# Substitutions in a minibinder against a Lewinellaceae viral A-type inclusion protein

The starting design was an 82-residue helical minibinder that lay against a mostly helical surface of the viral A-type inclusion protein from Lewinellaceae.

Target sequence, possibly one domain of the protein: MKFLYLFSLMLLLTACGNAESDAADSAEERAVTAAQEAAYSSMMEGHDRVMDQMGQITQAQRTITEQLTTGGHGEDYRELLLAANEQLEDADDAMMAWMNGHRPLDELRANMKEEEIMNFIRERTRAIADVEADIKTSLANAEQILTNEDHEHMDGDDHNH

Starting binder: MEEEIRRAERMFERLAEEAERHREDAEYYRKFLERAERYRRALRENPDMSDRERLRLLVETVLESKELYLEHFERRMRERRR

Co-folded model of the target and the binder:
């Protein structure tokens, strides 16, 4: 008697073919949702890495400005500082542009089809990786220029000025 | 030095437009306005300021305003992380 009761209860849970078809549709829907969330999370990890570096951009630009405003540099070195600052600015602009184009996943889901959502996230992921590359390149260049007082310059301004 | 000042002024104008677009973030907008007012006041109080000092002041104002924008965006991202 107890086994028949439990068996009947289990049959009620599994007897509906529509429930099994609905469960399969729900499992597919959950898989699509999870893939979107994983892709979006990966994109946001890229954003977080870039954000962690933005303070370095600001500090490099402050340092370059101090060098430009104190004077005493040869024209060639001054041009390197200006070019480095411009590169830092362009990287910062790229990050601002990326942030201004950001759309939360809930908004994407409300306005786009599945394929469009994934394409948007992939493009955004590529874009933030390009921003990160720009930031790293601009910081490396600025560091080289700021620490290199006697290299490629006509440090002839140090001609015992 | 004039070109560097003009470039920094264009950037400051762009950041002002961003702050206006996001006036609903009252803390961000208020902090931006404080920096803008501090900059304008320094110019009024120092009419003989050299171009070098003017550039230093303007660039610092721009960079502080960029930091405010990044903080504002981070706050938005945390609130809308879905």
């Amino acid at each position: 008697m107890k086994f028949l009761y439990l068996f009947s209860l289990m049959l009620l849970l599994t007897a509906c073919g529509n429930a099994e078809s609905d469960a399969a549709d729900s499992a597919e829907e959950r898989a699509v949702t999870a893939a979107q969330e994983a892709a979006y999370s990966s994109m946001m990890e890229g954003h977080d890495r870039v954000m962690d570096q933005m303070g370095q951009i600001t500090q490099a630009q402050r340092t370059i400005t101090e060098q430009l405003t104190t004077g005493g540099h040869g024209e060639d070195y001054r041009e390197l500082l200006l070019a480095a600052n411009e590169q830092l600015e362009d990287a910062d602009d790229a990050m601002m542009a990326w942030m201004n184009g950001h759309r939360p996943l809930d908004e994407l889901r409300a306005n786009m089809k599945e394929e469009e959502i994934m394409n948007f996230i992939r493009e955004r992921t590529r874009a933030i990786a390009d921003v990160e590359a720009d930031i790293k390149t601009s910081l490396a260049n600025a560091e080289q220029i700021l620490t290199n007082e006697d290299h490629e310059h006509m440090d002839g301004d140090d001609h015992n000025h | 030095m004039e070109e560097e000042i003009r470039r920094a002024e264009r950037m400051f104008e762009r950041l002002a437009e961003e702050a206006e677009r996001h006036r609903e973030d009252a803390e961000y907008y208020r902090k931006f306005l404080e920096r803008a007012e501090r900059y304008r006041r320094a110019l009024r109080e120092n009419p003989d300021m050299s171009d070098r000092e003017r550039l230093r002041l303007l660039v610092e104002t721009v960079l502080e305003s960029k930091e405010l924008y990044l903080e504002h965006f981070e706050r938005r991202m945390r609130e809308r992380r879905r």

All structures were modelled, so every effect on binding is a prediction, not a measurement.

Binder helix 3 supplied most of the interface. Its early turns lay near target T65 and T69, and its later turns covered a methionine-rich patch comprising target M44, M51, M54, M96 and M99. Binder helix 1 ran alongside, forming salt bridges with target R78 and D93. Each variant added one substitution to the reference, the best design so far, and only improvements were carried forward.

## 1. L55Y

Binder L55, early in helix 3, rested against target T69 and was replaced by tyrosine. With L55Y present, the binder's predicted hold tightened, and this variant became the reference. Y55 reached target T65 and L68 as well as T69, while binder R7 gained a salt bridge to target E89 and binder R52 a hydrogen bond to the T69 backbone. The ring's wider reach may have helped in this background.

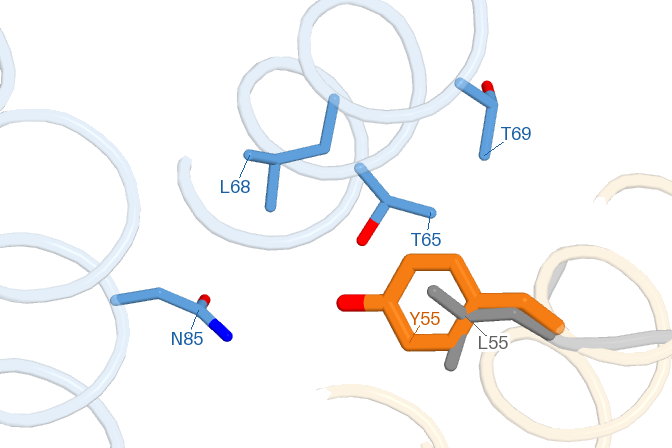
L55Y, with the old side chain in gray, the new one in orange, and target T65, L68, T69 and N85 in blue. Each close-up shows one of several predicted models, with close polar atoms joined by dashes; a bond that most other predictions lack is treated as absent in the text.

## 2. E4D

In helix 1, binder E4 formed a salt bridge with target R78 and touched target L82. In the E4D variant, the modelled interaction was weakened. Aspartate kept the bridge but lost L82, and binder R7 parted from target E89. Glutamate's extra methylene probably supplied packing that charge alone could not replace.

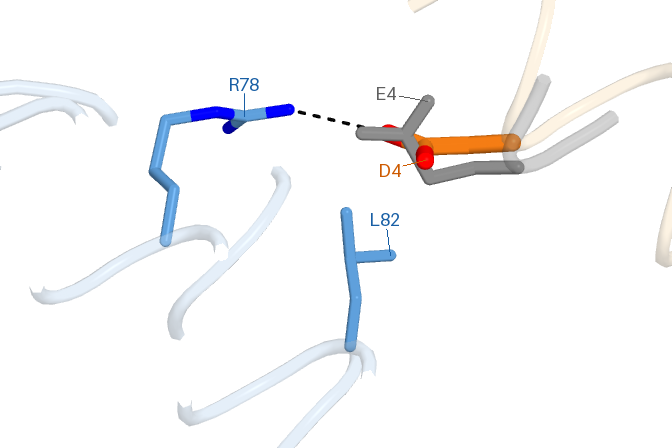
E4D beside target R78 and L82.

## 3. L15Y

Binder L15, in helix 1, leaned on target M96. The predicted effect of L15Y, judged against the reference, was neutral. Tyrosine met the same methionine, and binder K66 gained a hydrogen bond to target T58. The larger ring apparently found no additional surface to use.

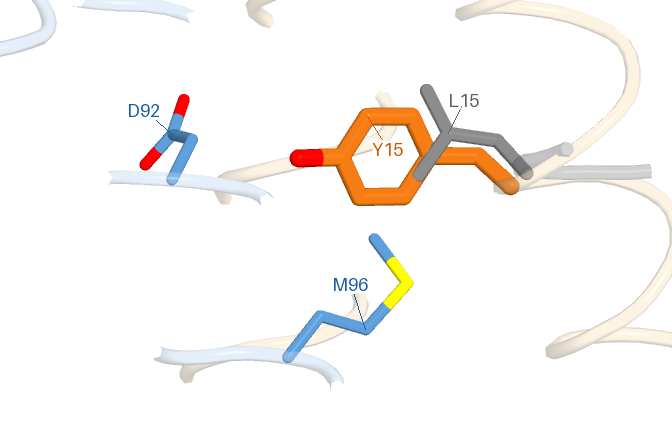
L15Y beside target D92 and M96.

## 4. R81W

Binder R81, in the tail after helix 3, only grazed target M44 and D106. The binder was modified through R81W, and its predicted affinity held steady. Tryptophan settled against target Y40 and M44, but binder R7 and R52 lost packing elsewhere, possibly cancelling any gain.

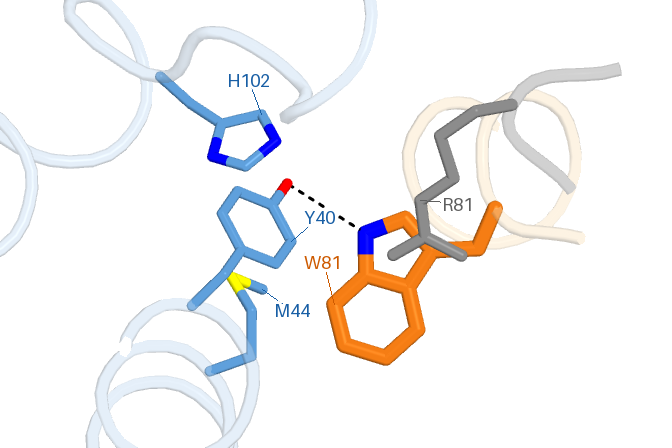
R81W with target Y40, M44 and H102, the old binder laid onto the new pose.

## 5. M77N

Late in helix 3, binder M77 contacted target M44, H47 and H102. When M77N was introduced into the reference, computed binding stayed about level. Asparagine retained only H102, while binder R81 gained a salt bridge to target D48, which may have offset the lost packing.

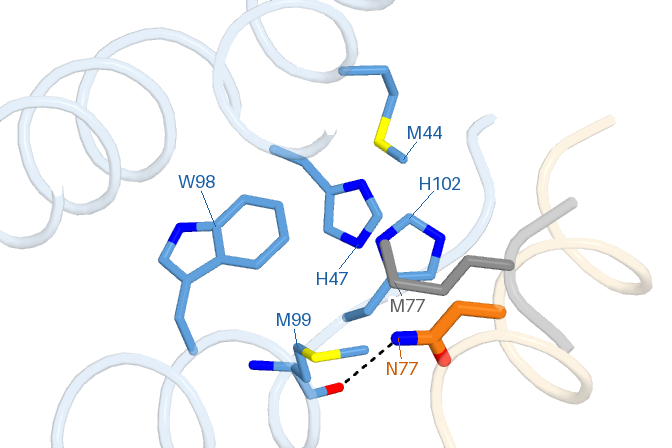
M77N among target M44, H47, W98, M99 and H102.

## 6. L70I

Binder L70, in helix 3, sat among target M51, M54 and M99. With L70I in place, the predicted hold on the target was maintained. Isoleucine kept M51 and M99 but not M54. Binder E74 lost target M51, and binder R80 gained a salt bridge to target D106. The flexible methionines probably accommodated either aliphatic shape.

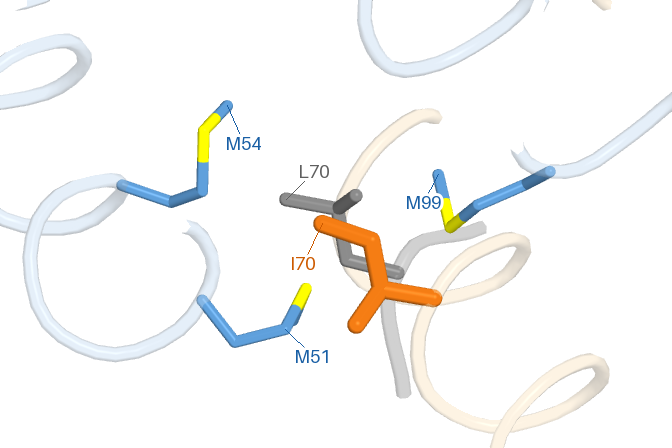
L70I among target M51, M54 and M99.

## 7. E67H

Binder E67, midway along helix 3, formed a salt bridge with target R62. In the E67H variant, the modelled interaction was preserved. Histidine made no lasting contact, suggesting that the bridge contributed little, as is common for ion pairs that compete with water.

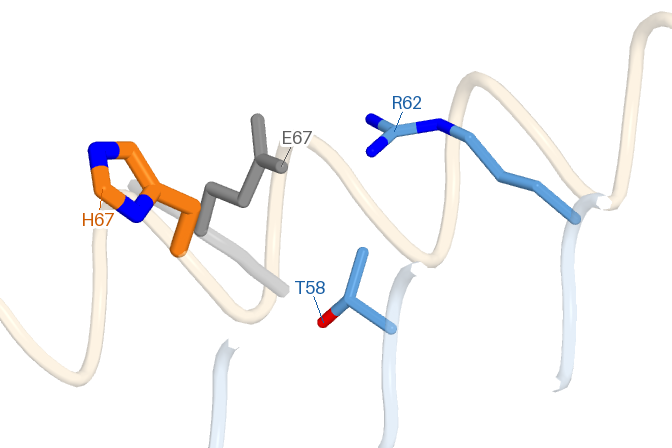
E67H near target T58 and R62.

## 8. R52E

Near the start of helix 3, binder R52 lay against target T69 and hydrogen-bonded to its backbone. The computed effect of R52E on binding was an improvement, making this variant the reference. Glutamate still touched T69 without the hydrogen bond, while binder M11 lost target E89 and binder Y55 lost T69. These contacts did not explain the gain, although a negative charge may have suited the helix's amino-terminal end.

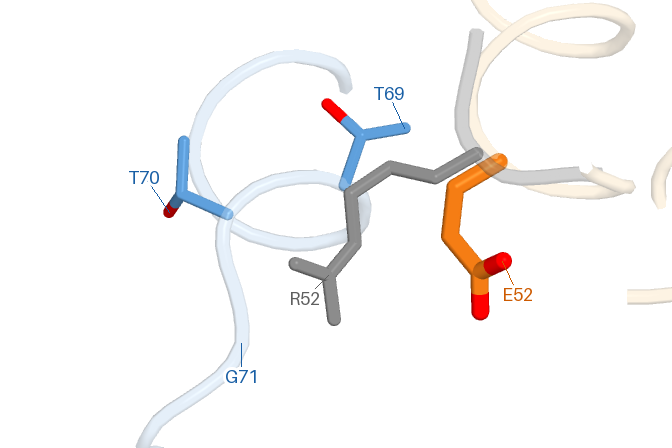
R52E near target T69, T70 and G71.

## 9. F73L

Binder F73, in helix 3, pressed against target H47, M99 and H102. The binder was altered through F73L, and its predicted affinity rose, so the substitution joined the reference. Leucine contacted target M96, M99 and N100. Binder Y55, L70 and M77 picked up target T69, M96 and M99, respectively, while binder R14, L15 and E18 lost contacts. The smaller side chain may have let helix 3 seat better at the expense of helix 1.

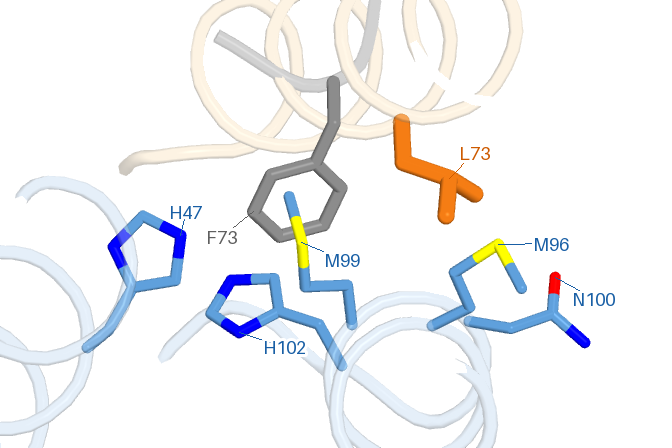
F73L among target H47, M96, M99, N100 and H102.

## 10. M77T

Binder M77 now nestled among target M44, H47, W98, M99 and H102. When M77T was introduced, predicted binding held steady. Threonine retained both histidines, binder R14 regained its salt bridge to target D93, and binder E74 touched target M51. Partial occupation of the site, with these adjustments, seemed sufficient.

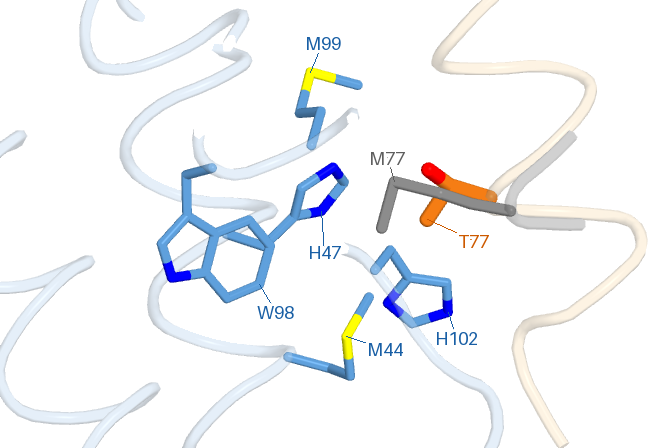
M77T among target M44, H47, W98, M99 and H102.

## 11. E74D

Binder E74, in helix 3, merely brushed target H47, M51 and M99. With E74D present, the modelled hold stayed much the same. Aspartate rested against M51, while binder L73 lost target M96, perhaps an even exchange.

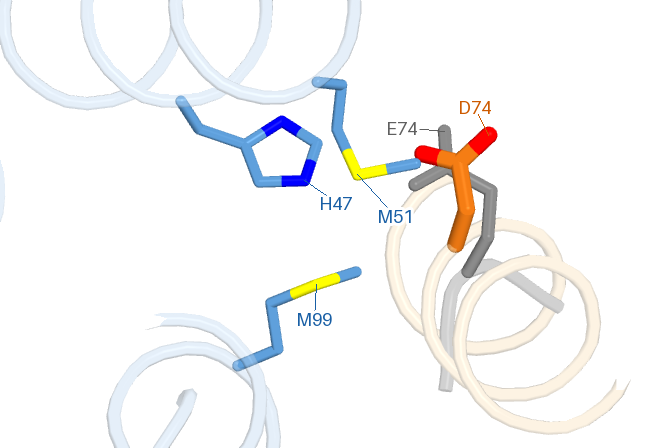
E74D near target H47, M51 and M99.

## 12. Y55L

Binder Y55, then touching target T65 and T69, was returned to leucine. In the Y55L variant, the predicted interaction was preserved, and the reference kept tyrosine. Leucine reached only T69. Tyrosine's earlier advantage may have depended on its surroundings, which had since acquired R52E and F73L.

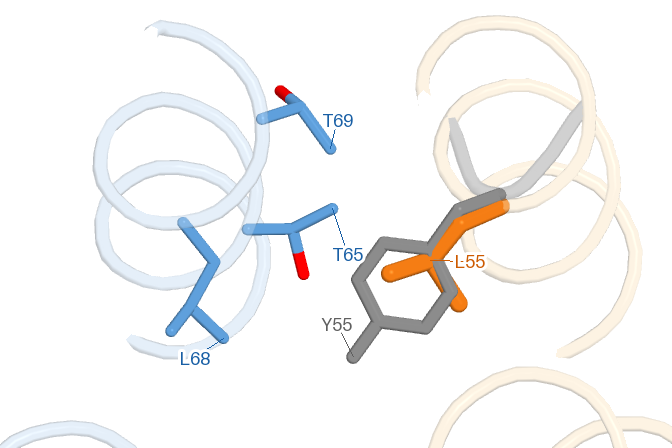
Y55L beside target T65, L68 and T69.

## 13. M77S

Binder M77, still contacting target M44, H47, W98, M99 and H102, was changed to serine. Against the reference, the effect of M77S was a reduction in predicted binding. Serine scarcely reached M44, H47 and H102, and binder L73 lost target M96, although binder R14 regained its bridge to target D93. Asparagine and threonine had both stayed packed against H102, so serine was probably too small.

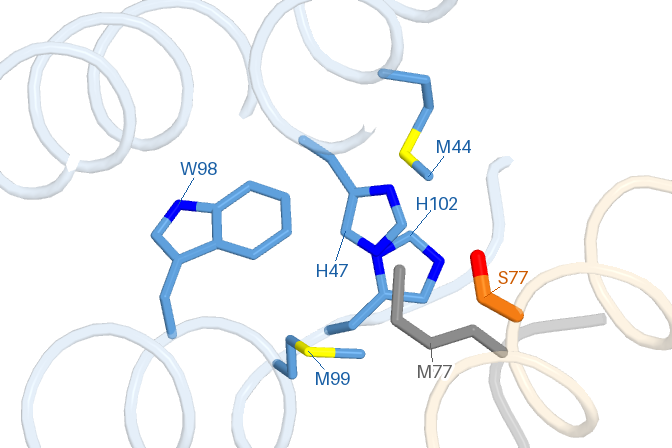
M77S among target M44, H47, W98, M99 and H102.

## 14. E71R

Binder E71, in helix 3, had no consistent partner on the target. Its charge was reversed through E71R, and computed affinity held steady. Arginine found no partner either, as expected for a position outside the interface.

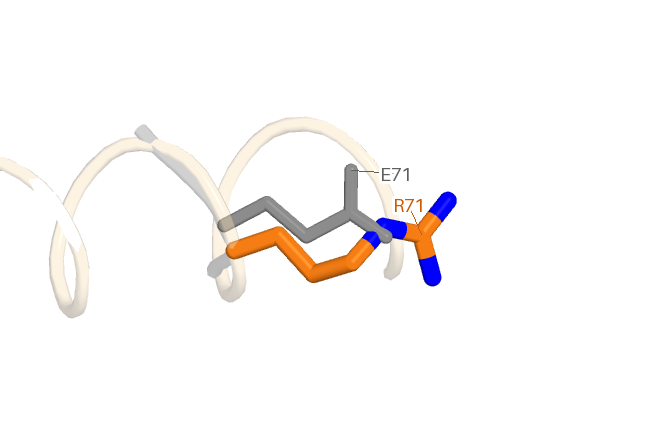
E71R, with no target residue close enough to be drawn.

## 15. R7L

In helix 1, binder R7 lay against target E86 and formed salt bridges with it and target E89. When R7L was introduced, modelled binding was essentially unchanged. Leucine made no stable contact, but binder K66 gained a bridge to E89 and packing against target D92, which may have compensated.

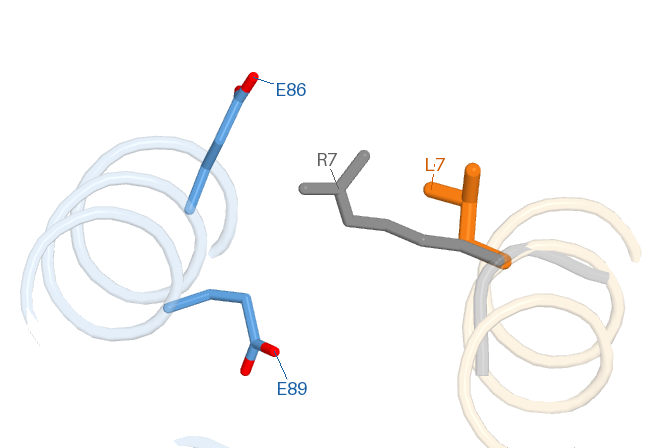
R7L near target E86 and E89.

## 16. R80G

At the end of helix 3, binder R80 touched target P104 and formed a salt bridge with target E107. With R80G in place, the predicted hold persisted. Glycine only skimmed P104, while binder R56 gained a bridge to target E66. The arginine's peripheral contacts appeared dispensable.

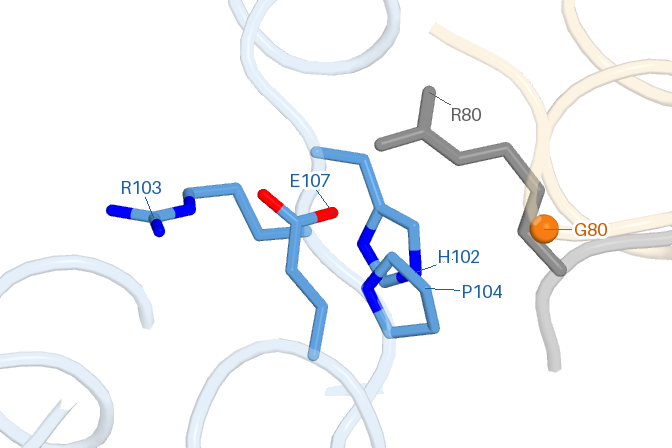
R80G near target H102, R103, P104 and E107.

## 17. E74R

Binder E74, in glancing contact with target H47, M51 and M99, was replaced by arginine. In the E74R variant, the computed interaction was preserved. Arginine lay against M51, as aspartate had, suggesting little preference for either charge here.

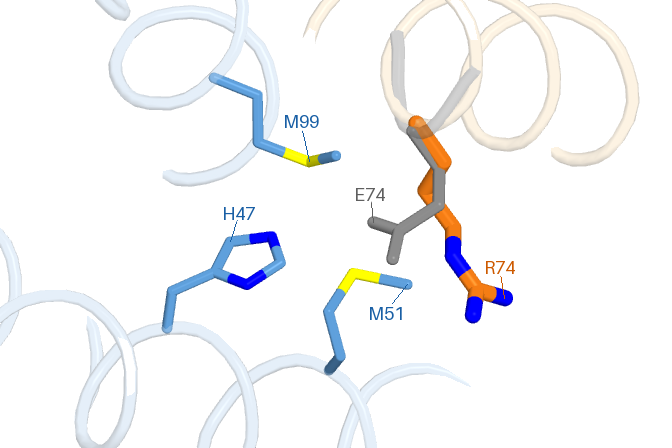
E74R near target H47, M51 and M99.

## The best design and what the target favors

The best design carried L55Y, R52E and F73L. Its predicted binding ranked far above that of the start, and its interface was modelled with confidence.

Final binder: MEEEIRRAERMFERLAEEAERHREDAEYYRKFLERAERYRRALRENPDMSDEERYRLLVETVLESKELYLEHLERRMRERRR

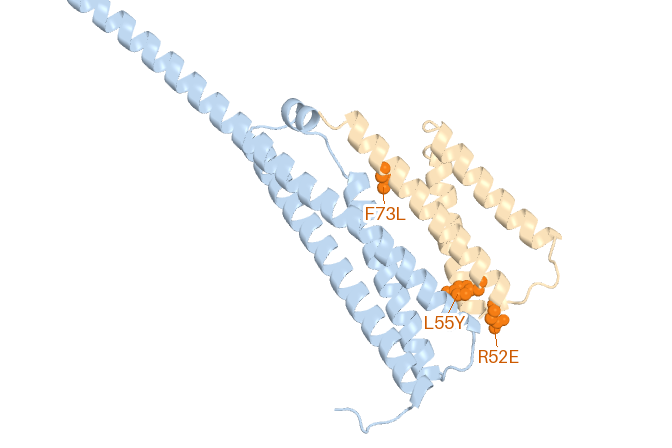
The final complex, with the target in pale blue, the binder in pale orange, and side chains that differ from the start as orange spheres.

The predictions favored an interface carried by binder helix 3, with nonpolar side chains on the target's methionine-rich patch. Binder Y69, L70, L73 and M77 covered this area. Position 73 did better with leucine than phenylalanine, position 70 accepted leucine or isoleucine, and position 77 appeared to need enough bulk to pack against target H102.

Toward the helix's start, the models preferred glutamate to arginine at binder position 52. Tyrosine at 55, beside target T65 and T69, helped initially but was later matched by leucine. Binder V59 and L63 added packing, and binder E60 and K66 paired with target R62 and D92, though these positions, like Y69, were never varied. In helix 1, position 4 favored glutamate, which reached both target R78 and L82.

Charged binder residues at 7, 67, 71, 74, 80 and 81 could each be replaced with little predicted effect. The changes to avoid, according to the predictions, were aspartate at 4 and serine at 77, both of which shortened a side chain until it lost its packing against the target.